# Minibinder mutations against a phage tail assembly chaperone

The target was a phage tail assembly chaperone protein from an uncultured Caudovirales phage, possibly a single domain of it.

Target sequence: MNIIFGKENIKQDNKYIVLELDTIRFQPTNKKVTAYCVVEQVPILDMPKVDSMRSLHENLLINYRKRDWNFCEQALEHLQGFWGSELDTYYSDLRTRIETYQEKAPEGEWDGCIEKSLSFT

Starting minibinder sequence: QDYRLKAINALEKFAETLDHKYFLEFKSYLREFKKNAKSKKEYREFLRFLRRKADSINFFKLILQ

Structure prediction before any mutation:
């Protein structure tokens, strides 16, 4: 398990790479929480490459919110496979969303958040 | 000891409070259920239940990673 919800729950010791994932808006409160992945198995070899790929991931998210789908798809091509299975699941999901959005743009005042209403009653 | 009910309760508390400790509790109980399930089928049926109740494929993927 490598997913942490809320930036305040991330250790500030700089031992691990932490990558932002989705932000979820919960109804009816409209409260938001951001999911983060802690990368446990960092590619051992090349720290300049690791830093470059961290930056690319950050730019993926920036451009996703700008609806720059072409940038996102190019970034995803390079990011897929680099960080490991948990990130690859996220990247595959994001790729699927982008394919949908290329056919029909997100409606209204879309800010990139996942909308969620959770009920087990 | 029904780990499925404990997992559900923890996930509900997470959704209500957004407190990360309840997400950790959910993952712990889900792990215990996986260990104690009668079969892989019983575990997959519970995951299908969670998917239906999560009402979103994206959220379901996040909580099961």

All structures and binding effects described here are computed predictions that only experiments could confirm.

## 1. N58Y

N58Y was predicted to boost binding. In the binder's fourth helix, asparagine had touched target I114. Tyrosine instead hydrogen-bonded to target D22 and lay against T89, Y90 and D93 on a target helix. A broad ring with a polar tip probably suited this mix of aromatic and polar neighbors. The candidate became the parent sequence.

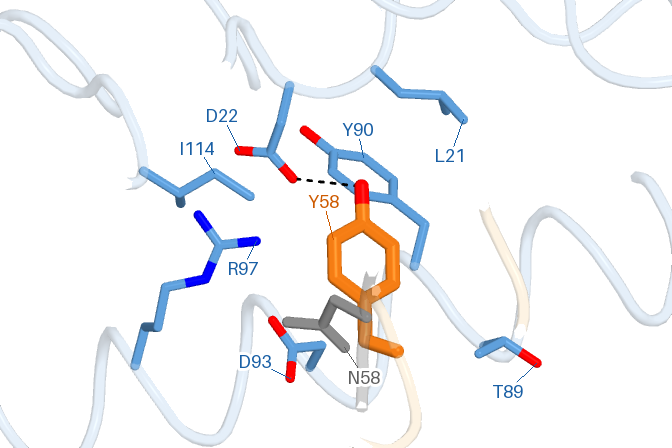
N58Y near target D22, T89, Y90 and D93, with the old binder overlaid on the new pose (old side chain gray, new one orange, target residues blue). Each close-up shows one of several predicted models, with close polar atoms joined by dashes; the text goes by what most predictions agree on, which may be fewer bonds.

## 2. Q65N

For Q65N, the predicted effect was strongly positive. The binder's terminal glutamine had rested against target I3 and E86. Asparagine, one methylene shorter, hydrogen-bonded to E86 and formed a backbone-to-backbone hydrogen bond with I3. The shorter amide may have let the chain end settle beside the target strand. The mutation was carried forward.

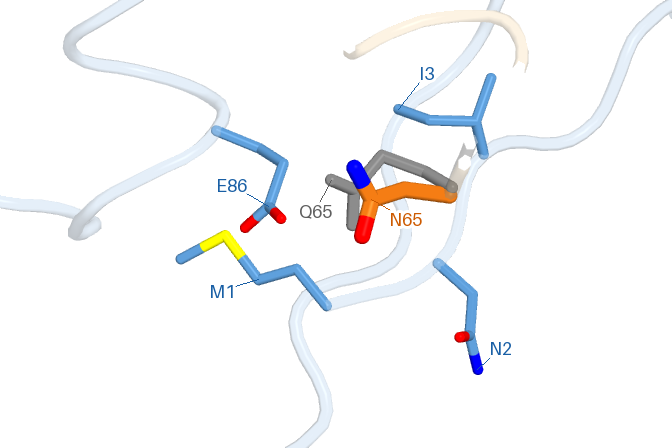
Q65N beside target M1, N2, I3 and E86.

## 3. E16W/N65M

Together, E16W/N65M greatly diminished predicted binding. Tryptophan in the binder's first helix kept the backbone hydrogen bond to target K31 and reached P28 and T29. Methionine touched target I3 and E86 but lost the hydrogen bonds to both. Binder K53 gained a hydrogen bond to the target S119 backbone, while binder K61 lost one to target T89. Added nonpolar contact may have been poor compensation for the lost bonds, although neither mutation could be blamed individually. The parent sequence was kept.

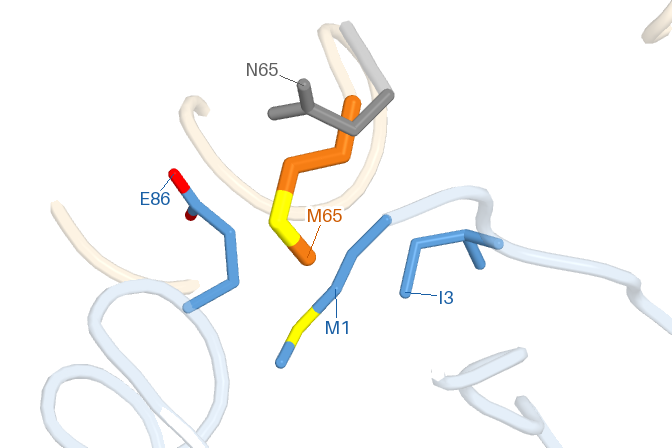
N65M beside target M1, I3 and E86.

## 4. A15G/K53H

A15G/K53H was predicted to diminish binding sharply and was discarded. Alanine in the binder's first helix had contacted target F26 and L118, which glycine only grazed. Histidine in the third helix retained lysine's contact with target F120 and added S119. The backbone hydrogen bonds to target K31 and I3 disappeared, as did the contact between binder L62 and target A35. Glycine removes a methyl group and tends to destabilize helices, but this candidate could not separate the two mutations.

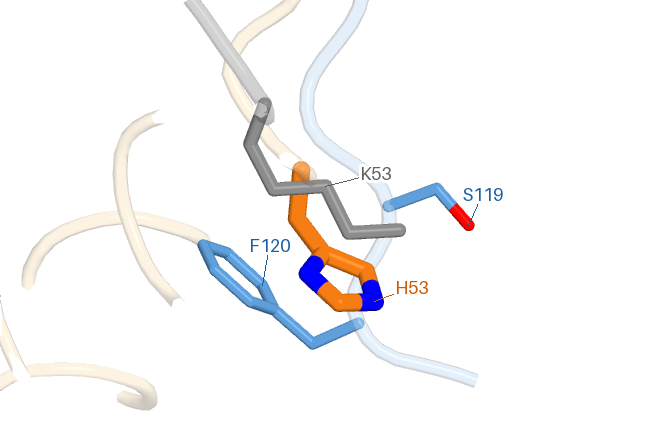
K53H beside target S119 and F120.

## 5. L18Y

The predicted effect of L18Y was strongly negative. From a binder loop, leucine had nestled among target F26, K31, K32 and V33. The tyrosine candidate could not be placed reliably on the target, so its contacts were unknown. A larger, more rigid side chain may not have fitted this site, and leucine stayed.

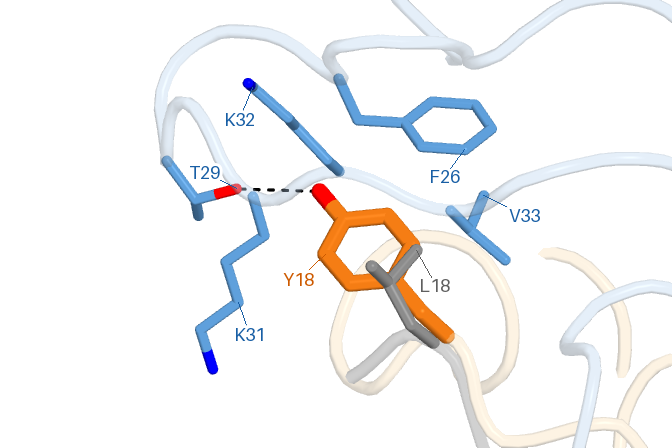
L18Y with target F26, T29, K31, K32 and V33.

## 6. I57S

With I57S, predicted binding fell steeply. Isoleucine in the binder's fourth helix had only brushed target T89, and serine made no consistent target contact. Binder K61 lost its hydrogen bond to target T89, while binder Y58 gained contact with target I114. Direct contacts explained little; perhaps the hydrophobic isoleucine had supported the binder's own fold. The parent sequence was unchanged.

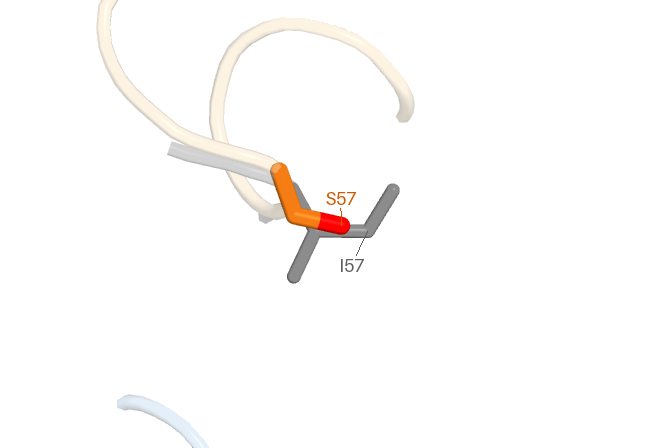
I57S, with no target residue near enough to be drawn.

## 7. K53H

K53H alone was predicted to diminish binding greatly and was not adopted. Both side chains touched target F120, and binder D55 even gained a salt bridge to target K116, so the contacts did not account for the loss. Lysine's flexibility or charge may have mattered. This mutation could have been enough to explain candidate 4, leaving the effect of A15G unresolved.

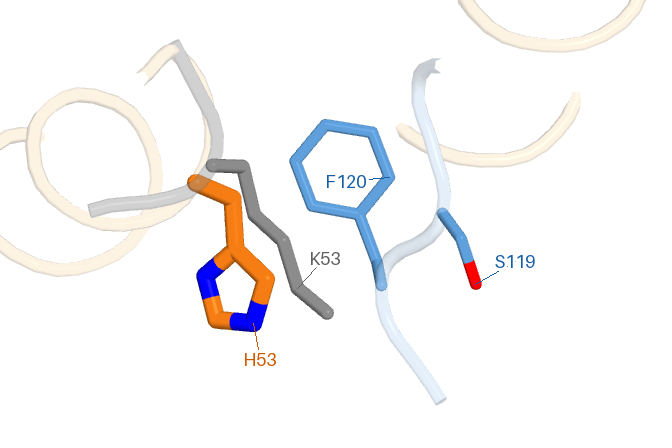
K53H as a single mutation, beside target S119 and F120.

## 8. F59Y

F59Y had a large negative predicted effect. Phenylalanine in the binder's fourth helix had contacted target I24, F26, K116 and L118. Tyrosine hydrogen-bonded to target D22 and lay among I3, F5, L21, I24 and A35 in a shifted pose. Binder D55 gained a backbone hydrogen bond to target K116, but the first helix lost contact between A15 and target F26, along with hydrogen bonds to target K31 and F120. Satisfying the new hydroxyl may have drawn the binder out of position. Phenylalanine was retained.

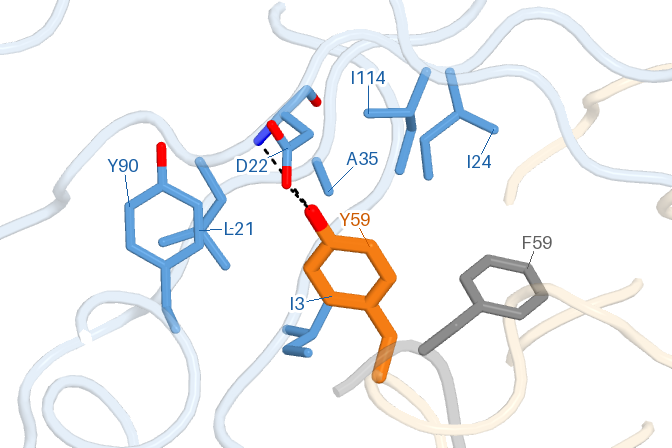
F59Y with target I3, L21, D22, I24 and A35.

## 9. Y58D

Y58D was predicted to diminish binding substantially, and the candidate had no dependable modelled position on the target. The mutation removed the ring that had spanned target D22, T89, Y90 and D93. Aspartate would also have brought a negative charge toward the acidic D22 and D93. Together with candidate 1, this suggested that a large, uncharged side chain suited the site. Tyrosine remained.

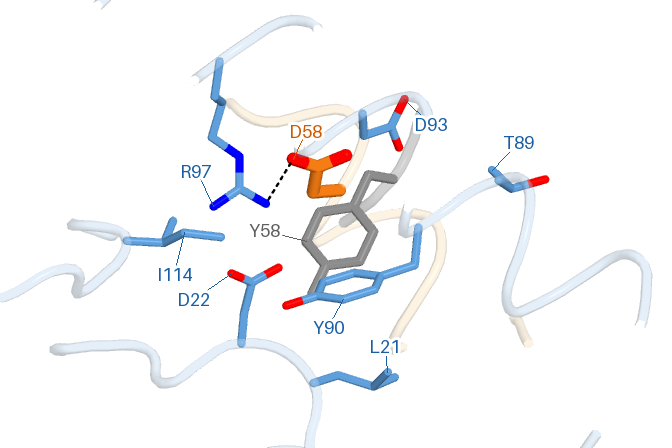
Y58D near target D22, T89, Y90 and D93.

## 10. A15V/F23H

A15V/F23H was predicted to boost binding greatly. Valine kept alanine's contacts with target F26 and L118, and histidine in the binder's second helix kept phenylalanine's contact with target F5. Binder D55 gained a salt bridge to target K116, and binder I63 met target L118 as binder F59 left it. Binder E12 lost its hydrogen bond to the target F120 backbone, and binder L62 lost contact with target A35.

Valine may have filled its hydrophobic site better, but neither mutation was tested alone. Both entered the parent sequence.

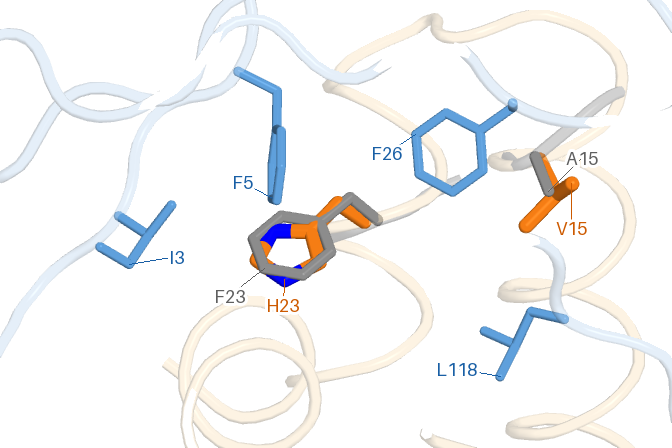
A15V/F23H with target I3, F5, F26 and L118.

## 11. I8L

I8L left predicted binding essentially unchanged. In the binder's first helix, isoleucine and leucine both rested against target F120. The ring apparently accepted either branching pattern, and the parent sequence kept isoleucine.

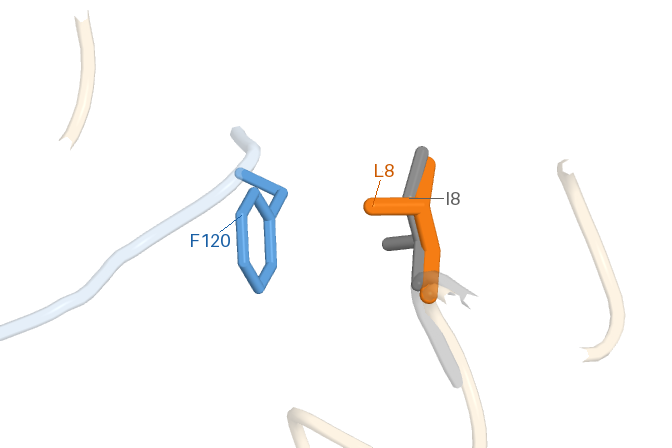
I8L beside target F120.

## 12. D55S

The predicted effect of D55S was neutral. In the loop before the binder's fourth helix, serine replaced aspartate's salt bridge to target K116 with a hydrogen bond. A polar partner seemed sufficient, which also argued against the salt bridge as the main source of the gain in candidate 10. Aspartate stayed.

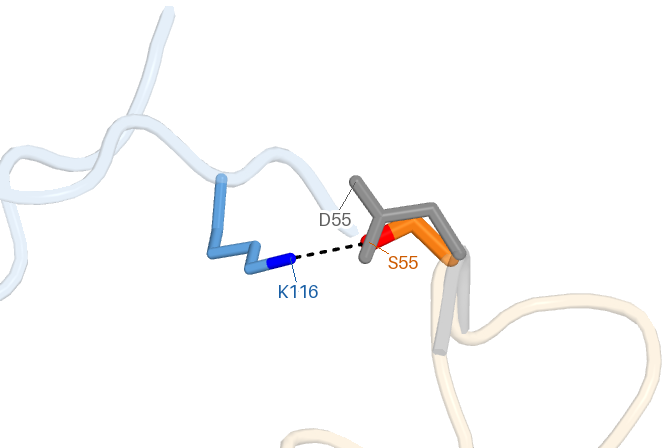
D55S beside target K116.

## 13. T17Q/N65I

For T17Q/N65I, the predicted effect was strongly negative, and the binder's placement became uncertain. Threonine in the first helix had only skimmed target K31. The terminal asparagine had touched target M1 and maintained its backbone hydrogen bond with I3. As in candidate 3, a hydrophobic residue at position 65 accompanied a large loss, but a second mutation again obscured the cause. Neither mutation was kept.

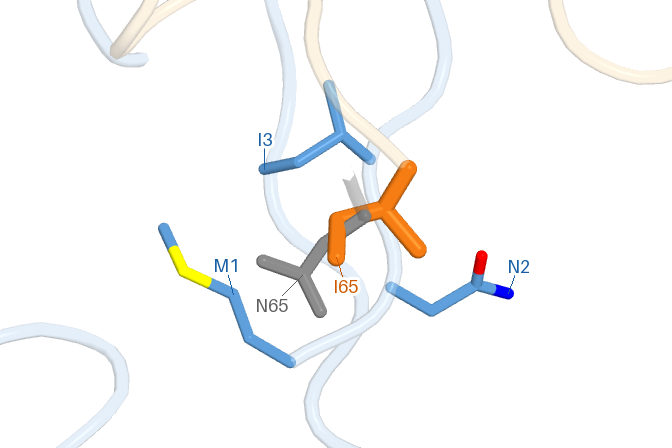
N65I near target M1, N2 and I3, with the variant overlaid on the earlier design's pose.

## 14. L62I

L62I made no appreciable difference to predicted binding. Leucine in the binder's fourth helix had touched target I3, and isoleucine reached F5 as well. This hydrophobic patch seemed to tolerate either isomer without rewarding the extra contact. The parent sequence stood.

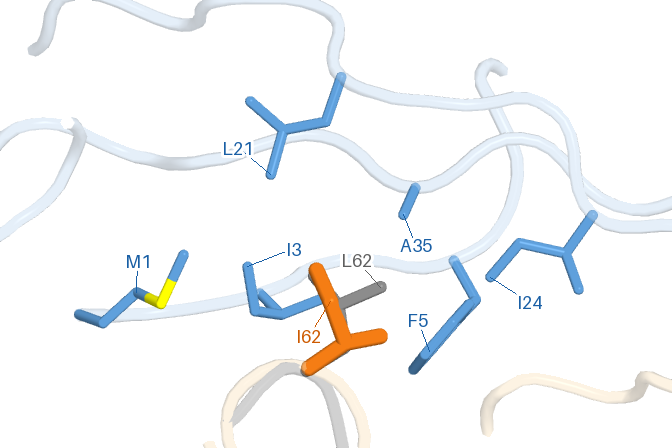
L62I with target I3, F5 and neighboring residues.

## 15. L50Y

L50Y was predicted to diminish binding. Leucine in the binder's third helix had contacted target F120. Tyrosine touched both F120 and L118, but binder E12 lost its contact with F120. The bulkier ring may have crowded the side chains surrounding that target residue, and leucine was retained.

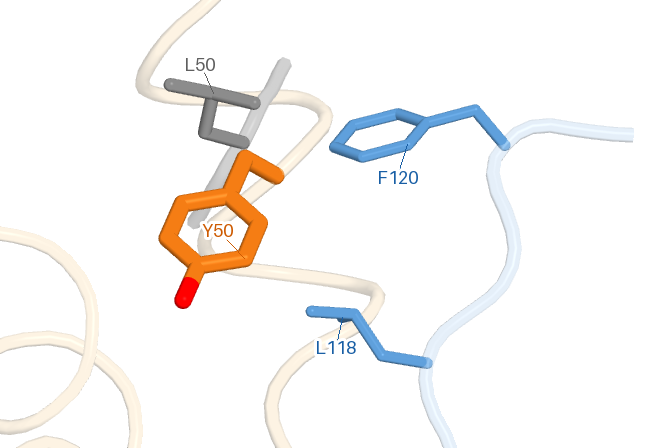
L50Y beside target L118 and F120.

## 16. F14H

F14H greatly diminished predicted binding, leaving no reliable model of the complex. Phenylalanine in the binder's first helix had lain against target F5, and the smaller, more polar histidine probably served this hydrophobic contact poorly. The same exchange had been accommodated at binder position 23, also beside F5, so the two positions appeared to have different needs. The mutation was discarded.

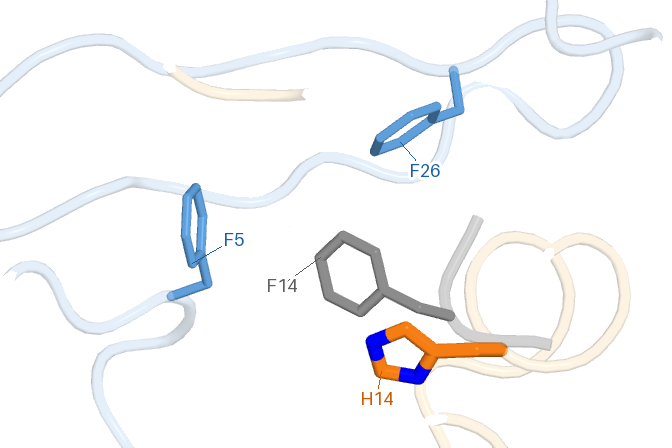
F14H beside target F5 and F26.

## The final design and what the target favors

The best design was candidate 10, carrying A15V/F23H/N58Y/Q65N. Its predicted binding was far stronger than that of the starting design, and its interface was modelled with confidence.

Final sequence: QDYRLKAINALEKFVETLDHKYHLEFKSYLREFKKNAKSKKEYREFLRFLRRKADSIYFFKLILN

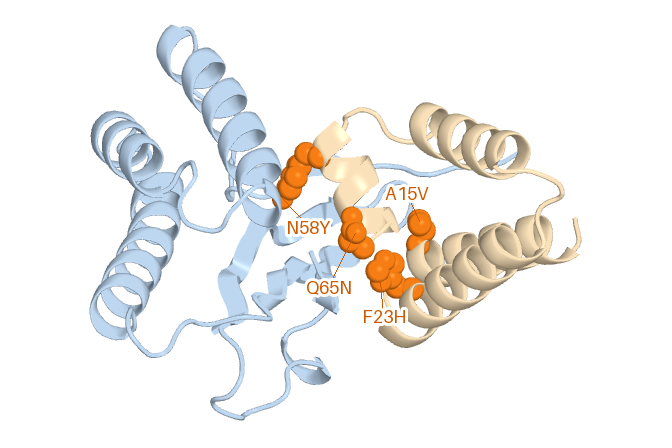
The final complex, with the target pale blue, the binder pale orange and side chains that differ from the start as orange spheres.

The predictions favored close-fitting hydrophobic side chains over the target's nonpolar surface. Binder I8, L11, F49 and L50 surrounded target F120, joined by E12 and K53. Binder V15, L18 and F59 met target F26, while binder L11, V15 and I63 covered target L118. Target F5 was served by binder F14, H20 and H23, with H20 also hydrogen-bonding to its backbone.

Among polar contacts, the predictions favored tyrosine at binder position 58, linking target D22 to the helix bearing Y90, and asparagine at 65, whose backbone paired with target I3. Aspartate or serine at 55 suited target K116, and either leucine or isoleucine served at 8 and 62.

They disfavored tyrosine at binder positions 18, 50 and 59, aspartate at 58, histidine at 14 and 53, and serine at 57. Glycine at 15 and hydrophobic residues at 65 were suspect, though seen only in double mutants. Overall, the predictions favored side chains that matched their site in size and polarity while preserving the surrounding interface.